# Edits to a minibinder against arylformamidase

The target was an arylformamidase from Actinomycetes, possibly a single domain of it.

Target sequence: MNTGTDPLPDPGADRETRDRAYLPGATISPDPFLREYARLSAEARRVLPWREIAYGPGDHERAHFFPAAPGAPLLVFVHGGYWQELGPAESAFAARDVVARGAAFAALGYGLAPRHRLDEIVAQVRRGVGRLCRDAEALGVDGRRVVLAGHSAGAQLVAMCLSSRPEAARIRAAVLISGLYELEPLLHTSVGPAIRLDPEEAARNSPVRALRAGMPPLLAVRGGDEPTGFADQQDLLVAAARAAGVEIAEMVVPGRNHFDLPLGLGDPSDPLGREVLARLAAPPGTARRTTGRAGTAA

Starting binder sequence: KKKLKEEIEKRAKLFLKAFKSLFKKYRKKRKKNKDGGNDGDNNEKNLKARKKFIRVMLRLLRYFFDFLEEELEEEEEEE

Predicted complex (target, then binder):
């Protein structure tokens, strides 16, 4: 039976309406931004030390790791693409900014749908995050200062890492950018069939359903110009996290769309970058309680 | 038993706090709609805001009940 809040699904026109709410490419071409992601990522690999880490047996179970000074904090970034596109090669676009500010950076790849089911993708990302945390000393990273960031589908994957798993205990904070947290609505969009999503898999992989006290502090961020589905998702996450005793702050960046927002990830002059860099800089072992200050950076 | 009661009470307090926060946001949106438009547009916007508020509340209740079921199962396994 329908597990959402809507008593009845709308007819076929409702699918097109739901696609517009959840498909950012319907109103703005993603191509220039994806090219910029790739360009900046290639530039980072050309000018910074880096290496590929194989964190699991699959071809896509790779991370591109960019070191900083010994004992630096680490930002792990998990890309979007509706679980179907991109990889670490296009996802290091913030590496120069982050390394210039004294933190190591990892772009985490994962297997893609439809070849991989969402359950498997979540397991891979948990494995990758866990490997980077366990190997922190060997990587020259302060393992007490690992921050996760995820964009779009990647935000869902980051949130799934934090749901009372051993990896959650090793994570200082998470920044969830333009994310998806309750997946039930996707069953009624073109995304659901494309990733072979069924209602049970959607429920298992909706992080809002697994929120628990003891998770690290969260920051939820979105652009003001994003499709309405992403606003609804962020509102639900914030409400659900507070109801579950999870510390969460929220931010909306005016004038930003789904694709240009993460470009500011490590930029100290960008509202998103400021929040990410602040979380990387915090002293180990003493996470400060946020007071809702995030999102007031105008 | 004492652990379960404490967790239920804590989650219930958090749920009520989340409800109050959502209601405050709903009131702010309703007030903004009133200030910014004619009566016909305001009525449609207010109905939409109320439906969204109710939908979020229903999801939070679902998640709270899921929490209770999970806690009960964990307690039974410990016994």
């Amino acid at each position: 039976m329908n597990t959402g809040t809507d008593p009845l699904p709308d007819p076929g026109a409702d699918r097109e309406t739901r696609d517009r709410a959840y498909l950012p490419g319907a109103t703005i071409s993603p191509d220039p931004f994806l090219r910029e992601y790739a360009r900046l990522s290639a530039e980072a690999r050309r000018v910074l030390p880096w290496r590929e880490i194989a964190y699991g047996p699959g071809d896509h179970e790779r991370a591109h790791f960019f070191p900083a000074a010994p004992g630096a904090p680490l930002l792990v970034f998990v890309h979007g693409g509706y679980w179907q596109e991109l990889g670490p090669a296009e996802s290091a676009f913030a590496a120069r900014d982050v390394v210039a500010r004294g933190a190591a950076f990892a772009a985490l790849g994962y297997g893609l749908a439809p070849r991989h089911r969402l359950d498997e993708i979540v397991a891979q990302v948990r494995r990758g995050v866990g490997r980077l945390c366990r190997d922190a000393e060997a990587l020259g990273v302060d393992g007490r200062r690992v921050v996760l960031a995820g964009h779009s589908a990647g935000a869902q994957l980051v949130a799934m890492c934090l749901s009372s798993r051993p990896e959650a205990a090793r994570i200082r904070a998470a920044v969830l950018i333009s994310g998806l947290y309750e997946l039930e609505p996707l069953l009624h969009t073109s995304v659901g069939p494309a990733i072979r999503l069924d209602p049970e898999e959607a429920a298992r992989n909706s992080p809002v359903r697994a929120l628990r006290a003891g998770m690290p502090p969260l920051l939820a961020v979105r652009g003001g110009d994003e499709p309405t589905g992403f606003a609804d998702q962020q509102d639900l996450l914030v409400a659900a996290a507070r109801a579950a005793g999870v510390e969460i702050a929220e931010m909306v960046v005016p004038g930003r769309n789904h694709f240009d927002l993460p470009l500011g990830l490590g930029d100290p002059s960008d509202p998103l970058g400021r929040e990410v860099l602040a979380r990387l800089a915090a002293p180990p072992g003493t996470a400060r309680r946020t007071t809702g200050r995030a999102g007031t950076a105008a | 038993k004492k652990k379960l009661k404490e967790e239920i009470e804590k989650r219930a307090k958090l749920f009520l706090k989340a409800f109050k926060s959502l209601f405050k946001k709903y009131r702010k949106k309703r007030k903004k709609n009133k200030d910014g438009g004619n009566d016909g547009d305001n009525n449609e916007k207010n109905l939409k805001a109320r439906k969204k508020f109710i939908r979020v509340m229903l999801r939070l209740l679902r998640y709270f009940f899921d929490f209770l079921e999970e806690e009960l199962e964990e307690e039974e396994e410990e016994e």

All structures and binding outcomes here were predicted by a computer model, not measured.

## Variant 1: p.Arg59Met and p.Arg62Lys

Both edits fell in the binder's second helix. Arg59 lay against target Glu182 and Leu236 and formed salt bridges with Glu182 and Glu184. Both binder arginines sat near the target's positively charged Arg209.

The calculation had no real preference, and the starting design was kept. In a shifted pose, Met59 still touched target Glu182 and Leu236. Losing the salt bridges may have been offset by nonpolar packing and less repulsion, although Lys62 stayed close to target Arg209.

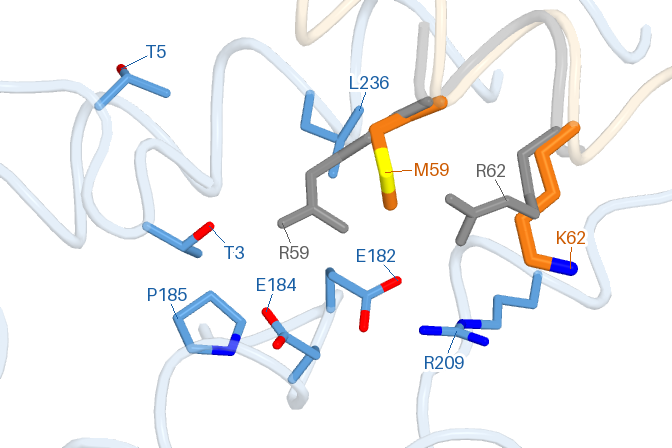
Edits p.Arg59Met and p.Arg62Lys near target Glu182, Glu184, Arg209 and Leu236, with old side chains gray, new ones orange and target residues blue. The close-ups each come from a single predicted structure, whose polar contacts are dashed; the text follows the consensus of the predictions, so the two can differ.

## Variant 2: p.Arg62Gln and p.Glu71Phe

On the second helix, binder Arg62 faced the like charge of target Arg209, while Glu71 only grazed target Arg212.

This pair was neither favored nor disfavored and was set aside. Gln62 brushed target Arg209, and Phe71 found no lasting contact. Both positions were probably too peripheral here to matter much.

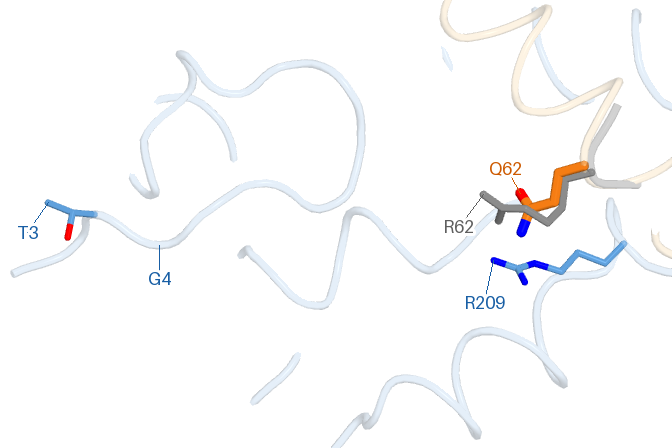
Edit p.Arg62Gln with target Thr3, Gly4 and Arg209.

## Variant 3: p.Tyr63Phe and p.Glu71Asp

Binder Tyr63, in the second helix, hydrogen-bonded to target Glu182 and rested against Val208, Arg209 and Ala240. The edits removed its hydroxyl and shortened binder Glu71, which skimmed target Arg212.

The calculation strongly disfavored the variant relative to the starting design, and no reliable pose emerged. An aromatic ring at position 63 may have needed its hydroxyl to sit well beside charged target residues, but neither edit was tested alone.

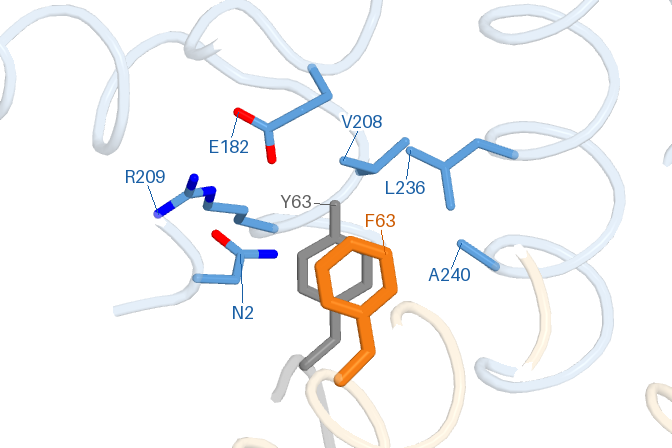
Edit p.Tyr63Phe among target Glu182, Val208, Arg209 and Ala240.

## Variant 4: p.Leu22Met, p.Lys52Glu and p.Arg59Glu

Leu22, in the binder's first helix, touched target Ala239. On the second helix, Lys52 paired with target Asp232 and Asp235, and Arg59 with target Glu182 and Glu184.

These edits were heavily disfavored, and the binder could not be placed with confidence. The two charge reversals were the likely cause, since they would point carboxylates at an already acidic surface.

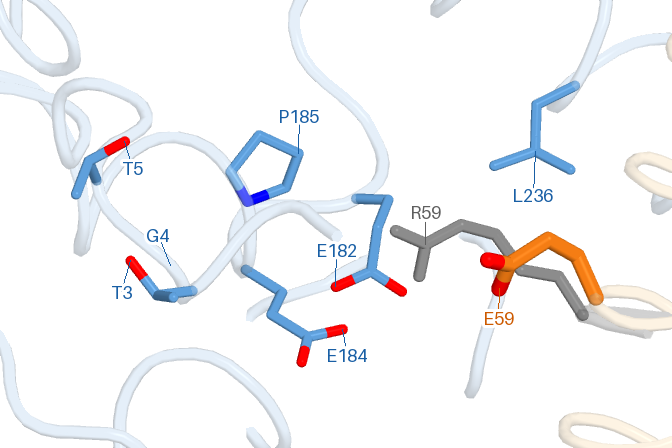
Edit p.Arg59Glu beside target Glu182, Glu184, Pro185 and Leu236.

## Variant 5: p.Arg11Leu, p.Leu60Val and p.Glu71Tyr

First-helix Arg11 hydrogen-bonded to the backbone of target Ala243 and touched Ala244. Second-helix Leu60 covered target Ala239 and Ala240, while Glu71 scarcely reached target Arg212.

The variant was disfavored by a wide margin, leaving the starting design in place. Without a dependable pose, the cause stayed uncertain. Leucine could not supply arginine's hydrogen bond, and valine, shorter than leucine and less suited to a helix, may have covered the target alanines poorly.

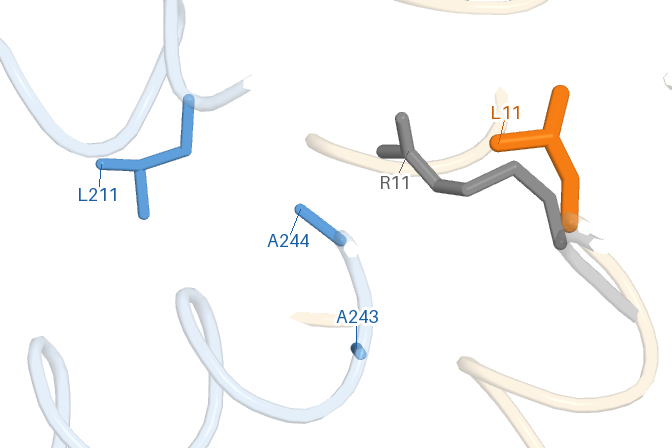
Edit p.Arg11Leu, overlaid on the earlier design's pose, with target Leu211, Ala243 and Ala244.

## Variant 6: p.Lys29Arg and p.Lys52Arg

Both edits preserved positive charge. First-helix Lys29 had no stable partner on the target, whereas second-helix Lys52 formed salt bridges with target Asp232 and Asp235.

The calculation favored this variant, and both edits were carried forward in the best design so far. The pose shifted, Arg29 reached target Asp235, and Arg52 kept both bridges, although each arginine lay near target Arg222. Binder Ser21, Arg55 and Val56 gained contacts with target Arg242, Asp232 and Asp235, respectively. Arginine's reach and broad charged group plausibly suited the paired aspartates, though the credit could not be divided between the edits.

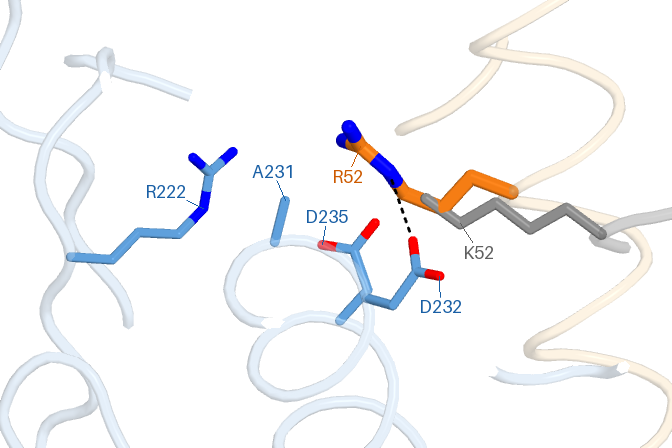
Edit p.Lys52Arg with target Arg222, Asp232 and Asp235.

## Variant 7: p.Arg11Phe and p.Arg55Glu

Binder Arg11 still bonded to the backbone of target Ala243. Second-helix Arg55 lay against target Asp6 and Pro7 and paired with Asp232.

Against the best design so far, the result was strongly disfavored. Phe11 touched target Ala243 without a hydrogen bond, Glu55 merely grazed target Arg18, and binder Leu14 and Ala18 lost some packing. Placing an acid near target Asp232 probably hurt, and the looser first helix may have added to the cost.

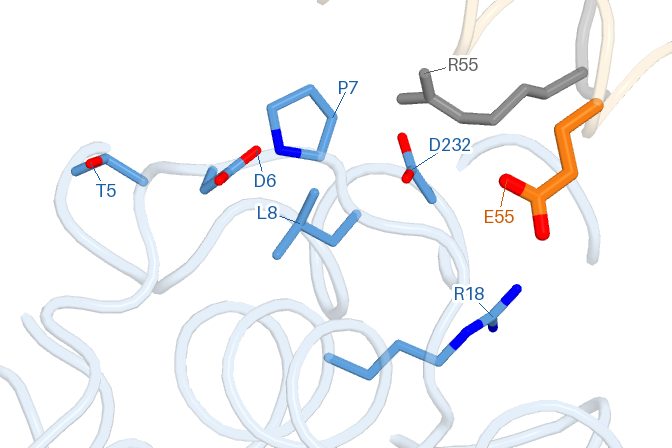
Edit p.Arg55Glu near target Asp6, Pro7, Arg18 and Asp232.

## Variant 8: p.Arg59Gln and p.Arg62Lys

Binder Arg59 contacted target Glu182 and Leu236 and bridged to Glu184. Binder Arg62 had no persistent contact in this pose.

The pair was disfavored by the calculation. Gln59 retained only target Leu236, and Lys62 stayed unengaged. Binder Arg11 also lost its hydrogen bond, and Tyr63 its contact with target Ala240. Glutamine seemingly gave up the salt bridge without offering the nonpolar surface that methionine had.

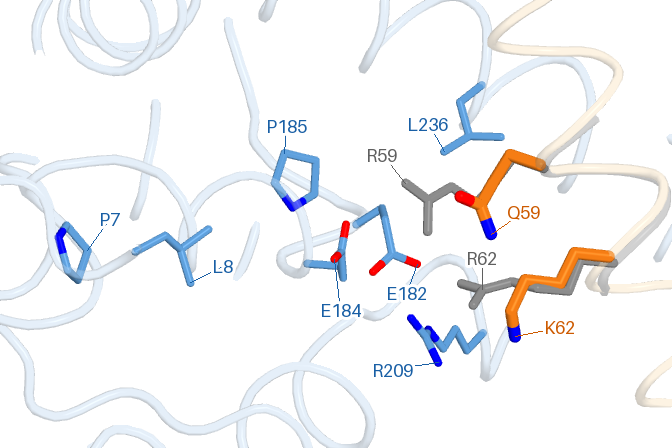
Edits p.Arg59Gln and p.Arg62Lys with target Glu182, Glu184, Arg209 and Leu236.

## Variant 9: p.Ser21Asp, p.Lys25Arg and p.Tyr63Lys

On the first helix, Ser21 hydrogen-bonded to target Arg242, and Lys25 bridged target Asp235 and Glu250. Binder Tyr63 bonded to target Glu182 and lay across Val208, Arg209, Leu236 and Ala240.

The calculation sharply disfavored the combination and gave no trustworthy pose. Lys63 may have brought an unwelcome charge to a partly nonpolar patch beside target Arg209, although the other edits could also have contributed.

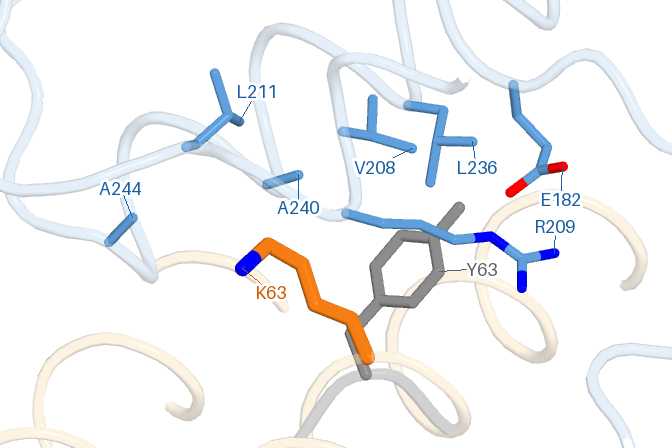
Edit p.Tyr63Lys among target Glu182, Val208, Arg209, Leu236 and Ala240.

## Variant 10: p.Lys51Leu, p.Leu60Met and p.Arg62Leu

Of these three second-helix residues, only Leu60 consistently met the target, at Ala239 and Ala240.

This variant was heavily disfavored. Met60 kept target Ala239 alone, and neither new leucine engaged. Binder Phe15 gained contact with target Ala243, but Arg55 lost its bridge to target Asp232 and Val56 its contact with target Asp235. A poorer fit at position 60 was one plausible cause, as was removing two positive charges near an acidic site.

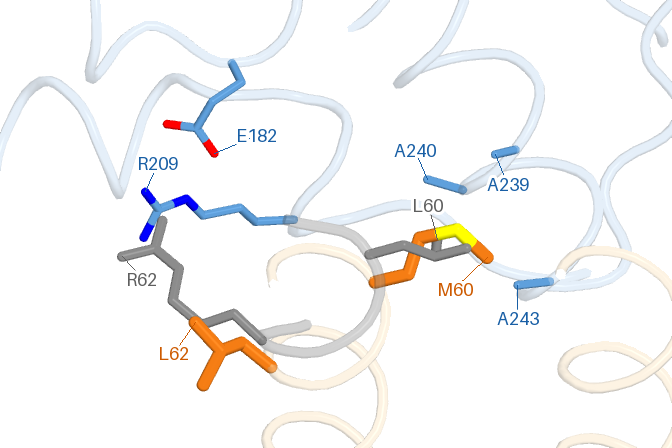
Edits p.Leu60Met and p.Arg62Leu with target Arg209, Ala239, Ala240 and Ala243.

## Variant 11: p.Arg55Ser, p.Arg62Met and p.Tyr63Asp

Binder Arg55 paired with target Asp232, and Arg62 had no regular partner. Binder Tyr63 bonded to target Glu182 and covered the patch around Val208 and Leu236.

The edits were strongly disfavored by the calculation, with no credible pose to inspect. Asp63 would probably cover little of that patch and repel target Glu182, while Ser55 could not form a salt bridge.

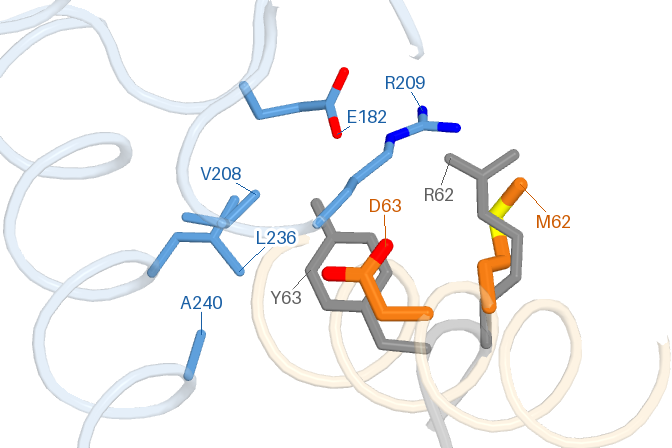
Edits p.Tyr63Asp and p.Arg62Met near target Glu182, Val208, Arg209 and Leu236.

## Variant 12: p.Leu14Asp and p.Lys25Phe

In the first helix, Leu14 rested on target Ala243 and Gly245, and Lys25 paired with target Asp235 and Glu250.

By a large margin, the calculation disfavored the change. Asp14 hardly reached target Ala243, Phe25 made no lasting contact, and binder Arg11 lost its hydrogen bond. Removing the lysine's salt bridges was a likely cost, perhaps compounded by putting a charge beside nonpolar target Ala243.

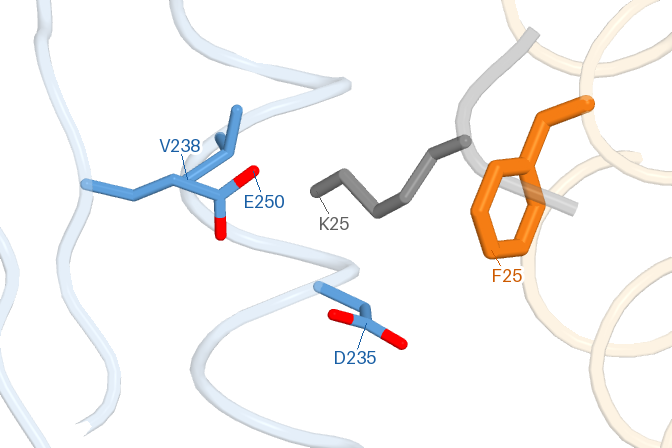
Edit p.Lys25Phe with target Asp235, Val238 and Glu250.

## Variant 13: p.Lys32Phe and p.Arg59Phe

First-helix Lys32 had no sustained target contact. Binder Arg59 lay against target Glu182 and Leu236 and paired with Glu184.

The calculation was essentially indifferent, so variant 6 remained the best design so far. Phe32 stayed unengaged, while Phe59 covered target Glu182, Pro185 and Leu236. Binder Arg62 took over the bridge to target Glu184, and binder Leu14 and Ala18 lost some packing. Gains and losses apparently balanced, with position 59 again tolerating a large nonpolar residue.

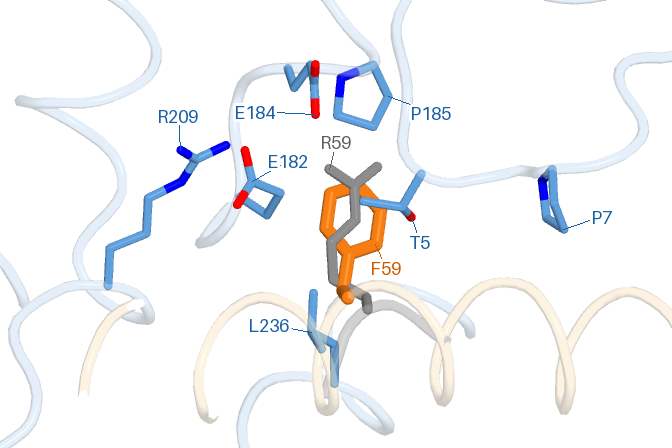
Edit p.Arg59Phe beside target Glu182, Glu184, Pro185 and Leu236.

## Variant 14: p.Ser21Ile, p.Arg59Met and p.Tyr63Ile

Each edit replaced a polar contact with a nonpolar side chain. Binder Ser21 had hydrogen-bonded to target Arg242, Arg59 had paired with target Glu184, and Tyr63 had bonded to target Glu182.

The combination was favored by the calculation and became the best design so far. In a shifted pose, Ile21 met target Ala239 and Arg242; Met59 spanned target Glu182, Pro185, Asp232 and Leu236; and Ile63 touched target Glu182, Arg209 and Leu236. Binder Lys17 and Leu22 gained packing, while Leu14 lost its packing and Arg11 its hydrogen bond.

Nonpolar contact from both helices probably compensated for the lost polar bonds. Tyr63 was thus replaceable in this setting, though no single edit could claim the gain.

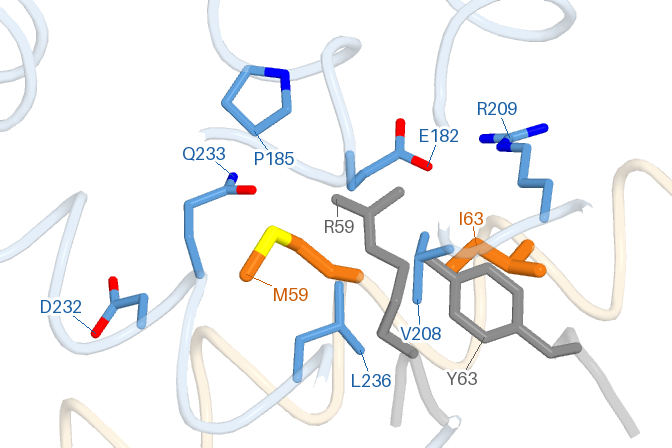
Edits p.Arg59Met and p.Tyr63Ile with target Glu182, Pro185, Arg209, Asp232 and Leu236.

## Variant 15: p.Val56His and p.Leu60Trp

Two second-helix residues were enlarged: Val56, which sat against target Asp232, Asp235 and Leu236, and Leu60, which now touched target Leu236.

The calculation strongly disfavored this pair. His56 hydrogen-bonded to target Asp232 but left Leu236, Trp60 added target Ala240, and Asp66 pressed against target Arg209. Binder Leu22, Arg55 and Met59 all lost some packing, suggesting that the bulky rings disturbed the surrounding fit.

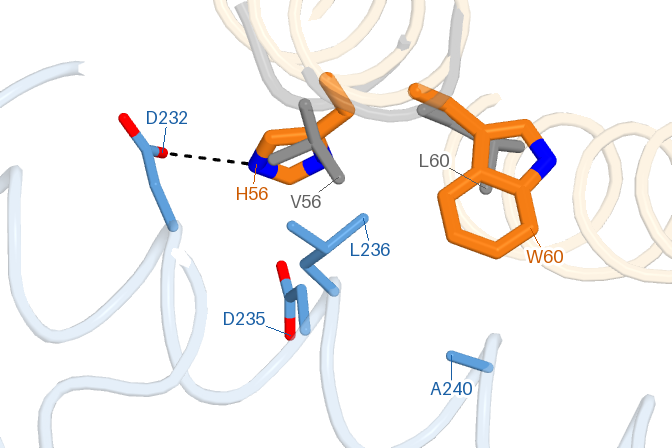
Edits p.Val56His and p.Leu60Trp against target Asp232, Asp235, Leu236 and Ala240.

## Variant 16: p.Asn43Glu and p.Lys51Glu

Neither Asn43 nor Lys51, both in the binder's second helix, held a stable contact with the target.

Neither favored nor disfavored, the variant was not kept. The glutamates were equally unengaged, which suggested that negative charge was tolerable away from the contact face.

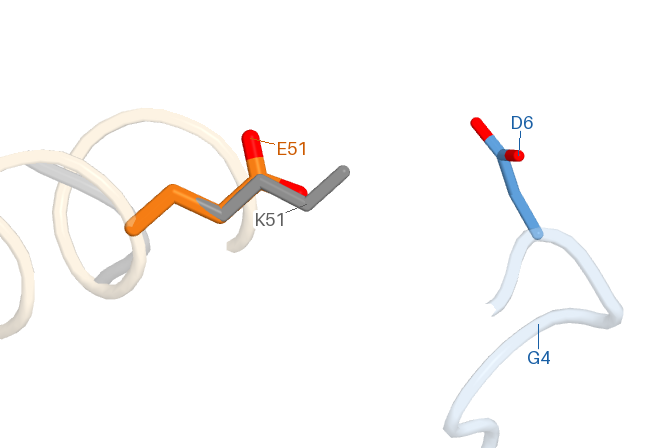
Edit p.Lys51Glu with target Gly4 and Asp6.

## Variant 17: p.Lys17Arg, p.Ala18Ser and p.Leu60Tyr

First-helix Lys17 and Ala18 touched target Ala243 and Ala239, respectively, and binder Leu60 touched target Leu236.

The calculation disfavored these edits. Arg17 hydrogen-bonded to the target backbone at Ala243, and Tyr60 did so at Leu236 and Ala240. Ser18 made only glancing contacts, however, and binder Ile63 lost target Leu236. The contacts did not fully explain the result, but the new bonds may not have repaid the cost of burying polar groups.

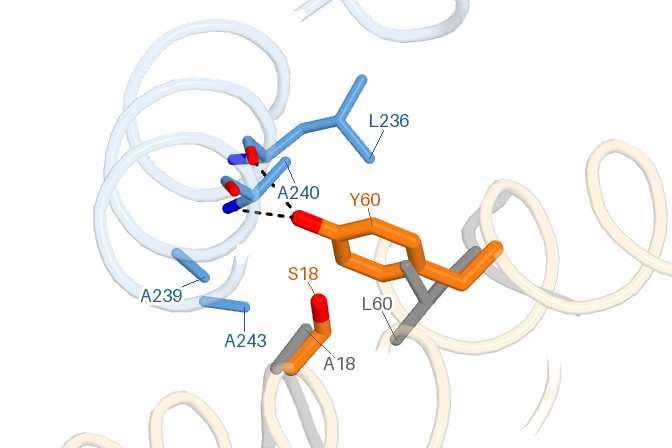
Edits p.Leu60Tyr and p.Ala18Ser near target Leu236, Ala239, Ala240 and Ala243.

## The final design

Variant 14 was the best overall, strongly favored over the start and with a confidently predicted interface. It carried p.Ser21Ile, p.Lys29Arg, p.Lys52Arg, p.Arg59Met and p.Tyr63Ile.

Final binder sequence: KKKLKEEIEKRAKLFLKAFKILFKKYRKRRKKNKDGGNDGDNNEKNLKARKRFIRVMLMLLRIFFDFLEEELEEEEEEE

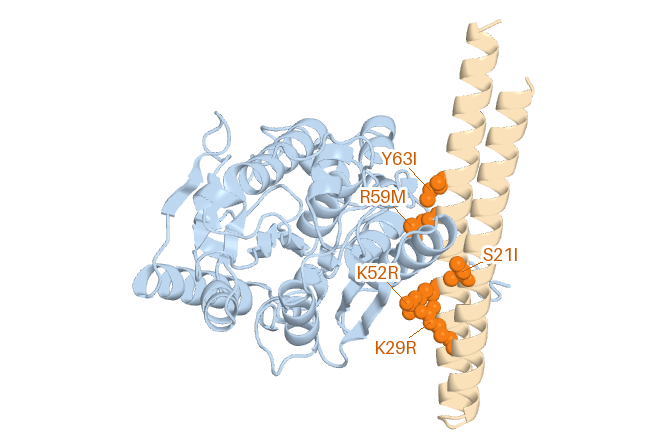
The final complex, with the target pale blue, the binder pale orange and side chains that differ from the start as orange spheres.

## What this target wants from a binder

The predictions favored positive side chains facing the target's acidic Asp232, Asp235 and Glu250, supplied by binder Lys25, Arg29, Arg52 and Arg55. They also favored nonpolar cover over target Pro185, Leu236 and Ala239, from binder Ala18, Ile21, Leu22, Val56, Met59, Leu60 and Ile63. Binder Arg62 and Asp66 added salt bridges to target Glu184 and Arg209, respectively.

Binder position 59 accepted arginine, methionine or phenylalanine, whereas variants with glutamine or glutamate were disfavored. Position 63 suited tyrosine, or isoleucine alongside Ile21 and Met59; variants with phenylalanine, lysine or aspartate fared far worse. Every variant that replaced Leu60 was disfavored.

The predictions argued against acids at binder positions 52 and 55, loss of the charge at 25, and bulky rings at 56 and 60, even where those rings added hydrogen bonds. Because every variant combined edits, these preferences for individual positions remained inferences.